# Fitting a nanobody to the surface of an SCP2 domain

How do you grip a surface that is both oily and charged? That was the problem posed by this site on an SCP2 domain-containing protein from Virgibacillus. Its strands and loops set phenylalanine and isoleucine beside acidic and basic side chains, so covering the hydrophobic groups risked taking water away from the charges.

The target sequence: MLEAGRILQQMNEAINEKSSIIKDMDAVYQFNFKNSDSATYQLVIREENSFVIEGIAEKADCTLHMKTEHFTYLATGKLSGTKAFLSGKLKVEGDMRLAIRLQDLISLYNKQ

The starting nanobody: QVQLQESGGGLVQAGGSLRLSCAAAGRTSGIVYMGWFRQAPGKEREFVGTMRWSDGETYYADSVKGRFIISRDNAKNTVYLQMNSLKPEDTAVYYCAAIVRRRGTGSYIRYWGQGTQVTVSS

This is the structural model for those sequences.
Amino acid sequence: MLEAGRILQQMNEAINEKSSIIKDMDAVYQFNFKNSDSATYQLVIREENSFVIEGIAEKADCTLHMKTEHFTYLATGKLSGTKAFLSGKLKVEGDMRLAIRLQDLISLYNKQ
Amino acid sequence: QVQLQESGGGLVQAGGSLRLSCAAAGRTSGIVYMGWFRQAPGKEREFVGTMRWSDGETYYADSVKGRFIISRDNAKNTVYLQMNSLKPEDTAVYYCAAIVRRRGTGSYIRYWGQGTQVTVSS
């Protein structure tokens, strides 16, 4: 499992500990990590519950493309989502509102 | 634990059709998705299609969309893959997969079948 996959699992654990943040949320995020070992993950949010799948299980509502290293910076608060998007480090396909909402979910993980 | 058994593979000419079956046995009450992956020799296993078990909604890889159809029977423990307009590039071992929710936690486990060979000759 790539470091990004471990971070996603840890984010998911944090989300489920404070599941009120995903209340009334129904979304499938797909993460396409571009590195020497490309990998795909999905974060599925439904009925105030979330889980991470390695690979594809559902049609994604929001697909994020980025290098693993940039995702690590994003997840730890060292790179903002807006800056990543504007600089081309993050490409988003699908529902942009979900990409913006993802920053709220990431903040649960990167509390320092 | 869940056990998956595929059947229906074989040799078919390009343009032909095959229907694969996958029966799930064991503790099947926690199944959330059932679907199909495939693997050609020397390549990584790739997504083909999946069905969400709660409502039967399907999703397909672009390479098979419009040609492959996932369905299930009324018993809810068997998923099918109808493969139409087969091409030589569809040649692979086809694996059934199930994603099962573990009781009492938010964790999920993916189970694999043994695979069934599909060979499409030109």

Numbering runs sequentially along each chain, with no antibody scheme. Every structure and every change in binding was predicted by computation, and none was confirmed by measurement.

At the outset, the binder's Y33 lay against target F51, I53, A57 and E58, hydrogen-bonding to the last. Binder F47, T50 and I99 met target I56, A57 and I53, respectively. Each step edited the best design so far, which we'll call the baseline.

## 1. Y59W, Y108H and R110W

Binder Y59, in CDR2, rested on target I56, E58 and K59. In CDR3, Y108 rested on target F51, while R110 only grazed target I53, E54 and I56.

The predicted verdict on these edits was unfavorable, and the baseline stayed. No reliable binding arrangement emerged, and no single edit could be blamed.

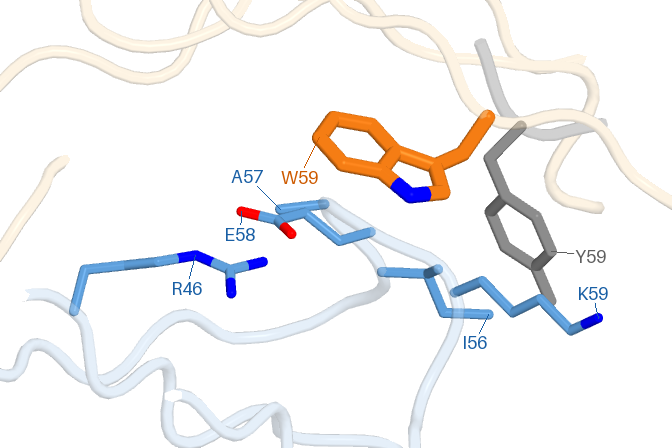
Y59W near target I56, E58 and K59, with the old side chain gray, the new one orange and target residues blue. Throughout, dashed lines are the polar contacts of just the one model drawn; the text follows the consensus of the predictions, so the two can differ.

## 2. Y59W, Y108H and I109V

This step paired the same edits over target I56, E58, K59 and F51 with a trim of CDR3's I109, which had no steady contact.

As far as predicted binding went, the trio was highly beneficial and became the baseline. W59 lay on target E58 and K59, H108 kept F51, V109 brushed I53, and binder I99 gained target A57. Tryptophan's broad ring may have suited the aliphatic stems of those charged residues, though the credit was shared.

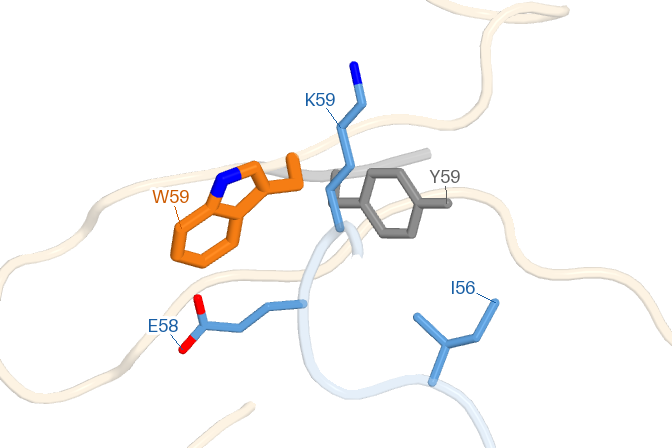
Y59W beside target I56, E58 and K59.

## 3. R110W

In the new baseline, binder R110 hydrogen-bonded to the target backbone at E54 and I56. It alone was changed, to tryptophan.

All told, the variant was predicted to bind far more weakly and was dropped. It had no dependable docking position. In this setting, losing arginine's flexible reach to the backbone may have been costly.

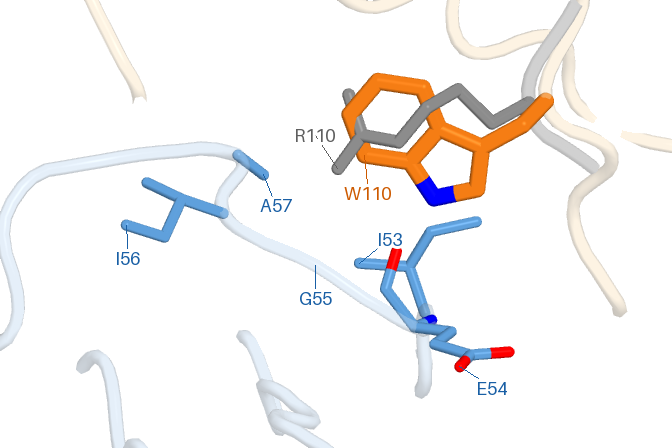
R110W laid onto the earlier design's pose, near target I53, E54 and I56.

## 4. R52L

Binder R52, in CDR2, formed a salt bridge with target E58 but also sat near the like charge of target R46.

With R52L, the binder might well bind far less avidly, the model suggested, so arginine stayed. The complex became uncertain. Leucine removed attraction and repulsion together, and this baseline may have depended on the attraction.

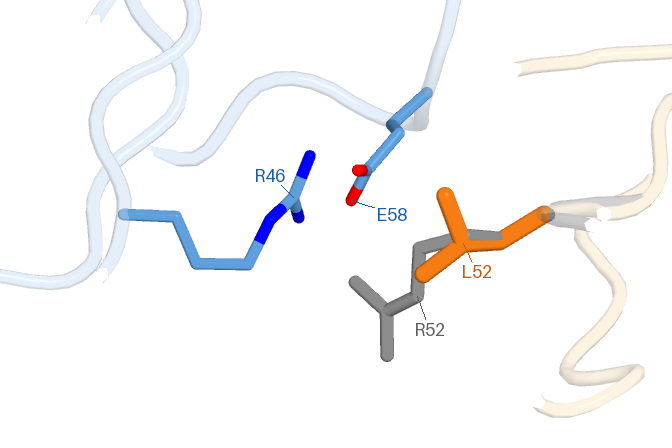
R52L laid onto the earlier design's pose, near target R46 and E58.

## 5. G104V

Binder G104, in CDR3, had no steady contact with the target.

For G104V, the prediction was strongly unfavorable, and it was set aside. No convincing complex formed, which the contacts could not explain. Valine allows fewer backbone shapes than glycine, so an indirect effect on the loop was possible.

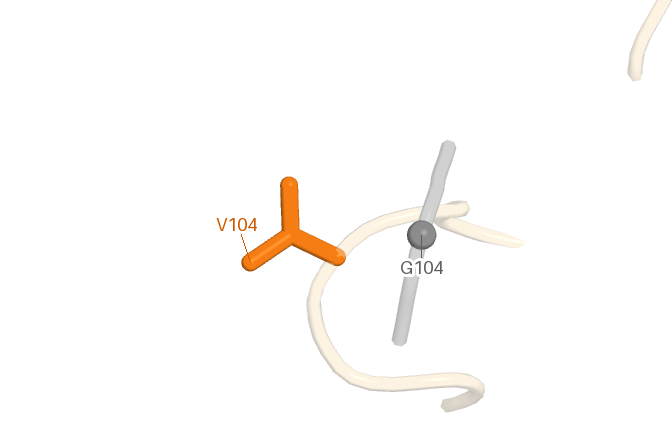
G104V laid onto the earlier design's pose, with no target residue close enough to draw.

## 6. Y33F, R52A and V109F

In CDR1, Y33 covered target F51, A57 and E58 and hydrogen-bonded to E58. Binder R52 paired with that same glutamate, and V109 brushed target I53.

For target binding, the set was predicted to be very detrimental and was discarded. The binder's placement was unresolved. Removing two polar partners of E58 was a plausible cause, although the added bulk at 109 might also have mattered.

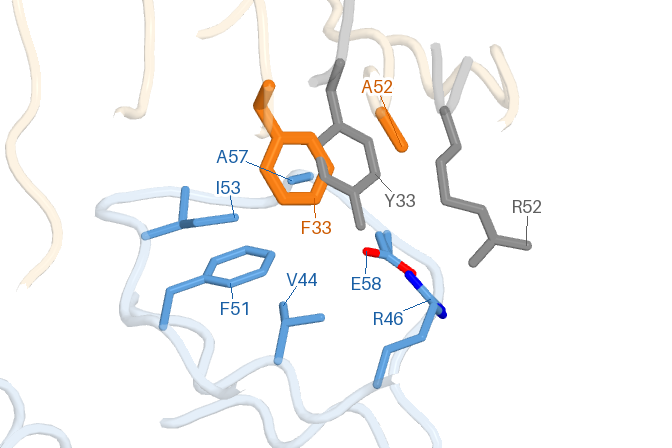
Y33F and R52A near target R46, F51 and E58.

## 7. E57R, G104V and R110W

Neither binder E57, in CDR2, nor G104 touched the target steadily. R110 held the target backbone at E54 and I56.

All told, this variant was predicted to bind more strongly, and it became the baseline. W110 lay across target I53 and I56 and kept a backbone hydrogen bond to E54. Binder R52 now pressed against target R46, and framework D62 formed a salt bridge with target K59. R57 and V104 made no steady contact.

Notice that two of these edits had each fared badly alone. Reversing the charge at 57 may have favored the approach to a mostly acidic site, but that edit was never isolated.

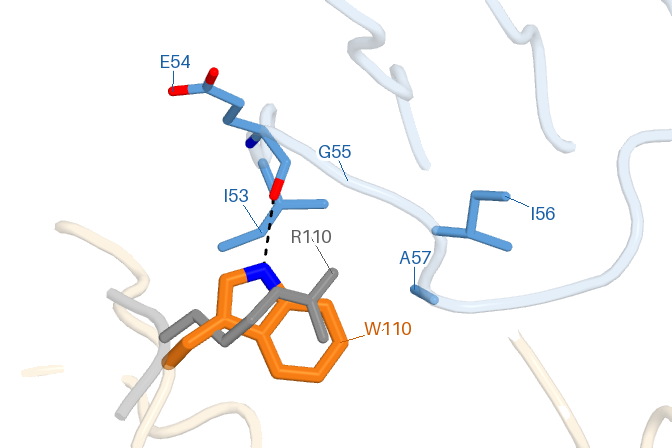
R110W beside target I53, E54 and I56.

## 8. H108N

Binder H108 rested on the aromatic ring of target F51.

With H108N, the binder was expected to bind far less avidly, so histidine remained. No trustworthy arrangement was found. Tyrosine and histidine had both offered F51 a ring, and asparagine's small amide probably made a poor substitute.

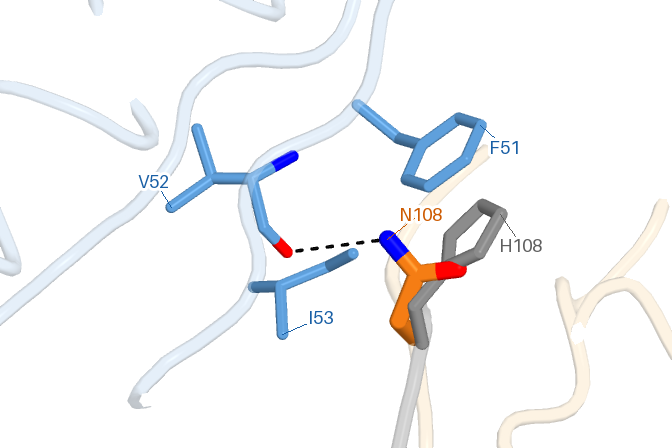
H108N near target F51 and I53.

## 9. R52L

Binder R52 still bridged to target E58, while pressed against the positively charged target R46.

This time the prediction for R52L was favorable, and it joined the baseline. L52 only skimmed R46. Binder R57 gained a salt bridge with target D26, though it too came near R46, and W59 gained a hydrogen bond to target E58.

Why the reversal from step 4? Perhaps the edits of step 7 had supplied enough other support to make the old bridge dispensable, so that easing the crowding of positive charges paid off.

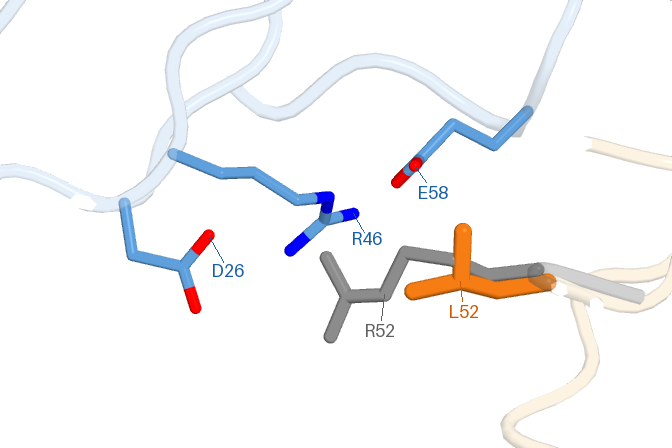
R52L near target D26, R46 and E58.

## 10. W110Y

Binder W110 covered target I53 and I56 and hydrogen-bonded to the backbone of E54.

As far as modelled binding went, W110Y was severely detrimental and was not kept. Tyrosine retained I53 but traded packing on I56 for a bond to its backbone, giving up the bond to E54. Binder T50 lost its packing on target A57, while R57 settled against target R46. The smaller ring apparently could not span both isoleucines.

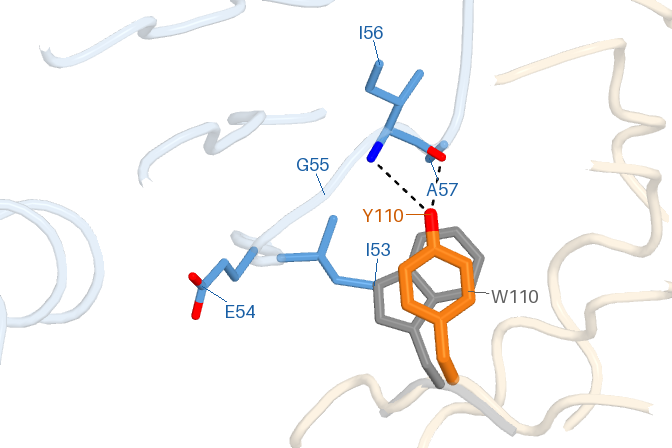
W110Y beside target I53, E54 and I56.

## 11. R57A, I99F and W110S

Binder R57 paired with target D26. In CDR3, I99 sat on target I53 and A57, and W110 on I53 and I56.

Overall, the variant was predicted to bind much more weakly, leaving the baseline unchanged. Its docking was indeterminate. Losing a salt bridge, losing a large ring or crowding position 99 could each have contributed.

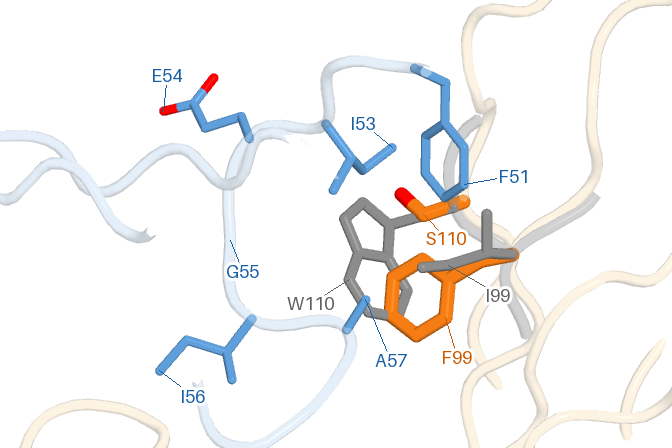
W110S and I99F laid onto the earlier design's pose, near target I53, I56 and A57.

## 12. W59Y

Binder W59 now lay against target R46, E58 and K59 and hydrogen-bonded to E58.

With W59Y, the binder might well bind much less avidly, by this prediction, so tryptophan stayed. Tyrosine hydrogen-bonded to R46 but packed only on E58, and no longer bonded to it. Tryptophan's wider face and ring NH seemed to serve this charged cluster better.

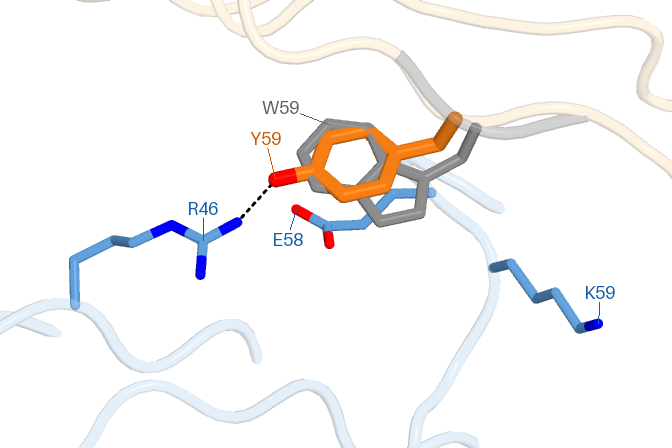
W59Y beside target R46, E58 and K59.

## 13. W59R

The same tryptophan, spread over target R46, E58 and K59, became arginine.

The computed verdict on W59R was strongly unfavorable, and the baseline stood. No well-defined complex resulted. Arginine could in principle pair with E58, but it probably sacrificed packing while bringing positive charge near R46 and K59.

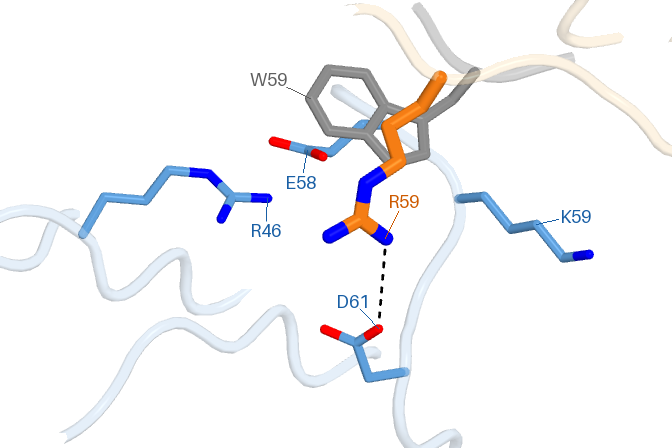
W59R near target R46, E58, K59 and D61.

## 14. R57E, W59Y and H108Y

Three binder positions returned to their starting residues: R57, which bridged to target D26; W59, on target R46, E58 and K59; and H108, on target F51.

For predicted binding, the combination was highly detrimental and was dropped. The binder had no reliable placement. Glutamate may have been repelled by D26, but W59Y had already been costly alone, so the other edits could not be judged separately.

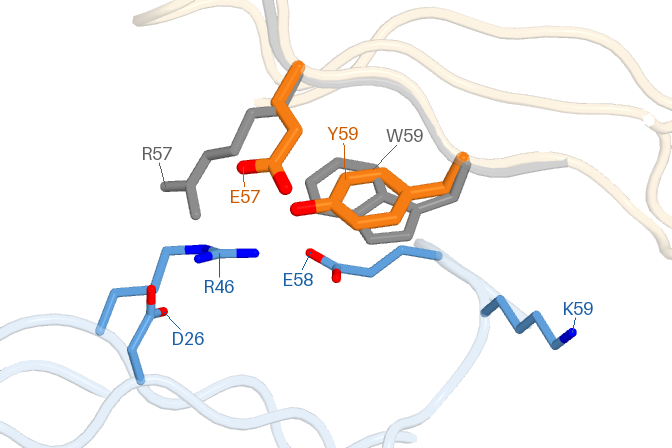
W59Y and R57E laid onto the earlier design's pose, near target D26, R46, E58 and K59.

## 15. Y33I, R57Q and W110F

Binder Y33 touched target F51, A57 and E58, R57 paired with target D26, and W110 covered target I53 and I56.

All told, the variant was predicted to bind far more weakly and was not carried forward. Its position on the target was unclear. Each edit removed a polar feature, namely a hydroxyl, a charge and a ring NH, and those losses may have added up.

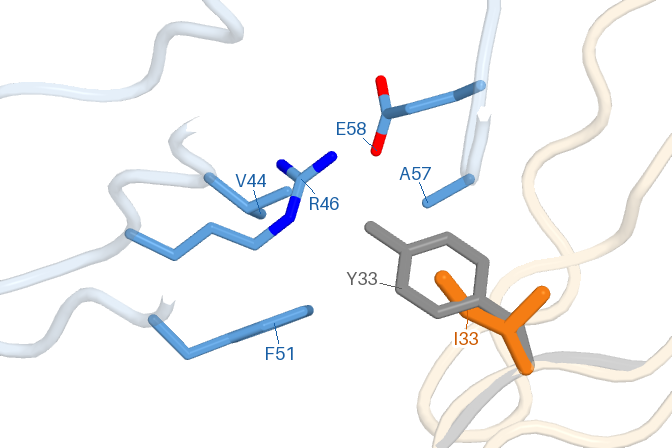
Y33I laid onto the earlier design's pose, near target F51, A57 and E58.

## 16. L52R, W59Y and W110R

These edits also restored starting residues. Binder L52 skimmed target R46, W59 lay on target R46, E58 and K59, and W110 covered target I53 and I56.

With all three, the binder was expected to bind less avidly, and the baseline held. R52 regained target E58, Y59 lay on target I56, E58 and K59, and R110 touched I53 and bonded to the E54 and I56 backbone. However, binder R57 lost target D26, and F47 lost E58. The penalty was milder than for W59Y alone, perhaps because the original residues worked as a set.

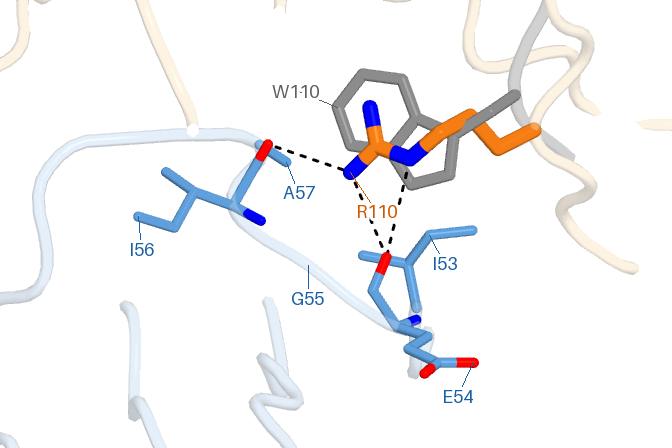
W110R beside target I53, E54 and I56.

## 17. L52I

Binder L52, in only glancing contact with target R46, became its isomer isoleucine.

The prediction for L52I was unfavorable, and leucine stayed. Both I52 and binder R57 pressed against R46, and W59 lost its hydrogen bond to target E58. Branching closer to the backbone may have nudged these neighbors out of their preferred arrangement.

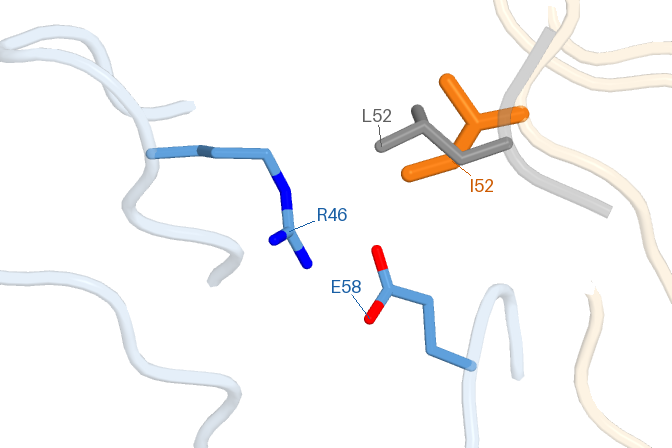
L52I near target R46 and E58.

## What the predictions favored

The best design came from step 9 and was predicted to bind far better than the start, with a confidently modelled interface. It carried R52L, E57R, Y59W, G104V, Y108H, I109V and R110W.

Its sequence: QVQLQESGGGLVQAGGSLRLSCAAAGRTSGIVYMGWFRQAPGKEREFVGTMLWSDGRTWYADSVKGRFIISRDNAKNTVYLQMNSLKPEDTAVYYCAAIVRRRVTGSHVWYWGQGTQVTVSS

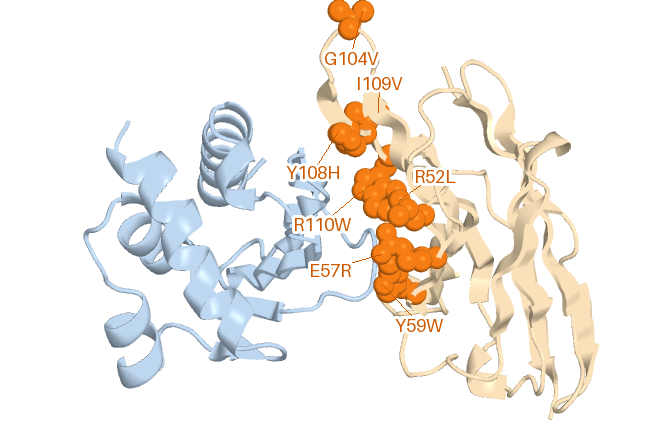
The final complex, with the target pale blue, the binder pale orange and the side chains that differ from the start as orange spheres.

So what did this target want? The predictions favored broad rings that could also donate a hydrogen bond: tryptophan at binder position 59 for target R46, E58 and K59, and at 110 for target I53, I56 and the E54 backbone. They also favored a ring at 108 against target F51.

Binder Y33, F47, T50 and I99 filled out the interface, and R57 and D62 supplied opposite charges to target D26 and K59, though none of these was tested alone. Leucine was preferred at 52, beside target R46, but only after the edits at 57, 104 and 110 were in place.

In the finished interface, the predictions argued against smaller rings at 59 or 110, positive charge at 59, a small amide at 108 and isoleucine at 52. Above all, they favored judging each side chain together with its neighbors, because the same edit could be costly in one baseline and useful in the next.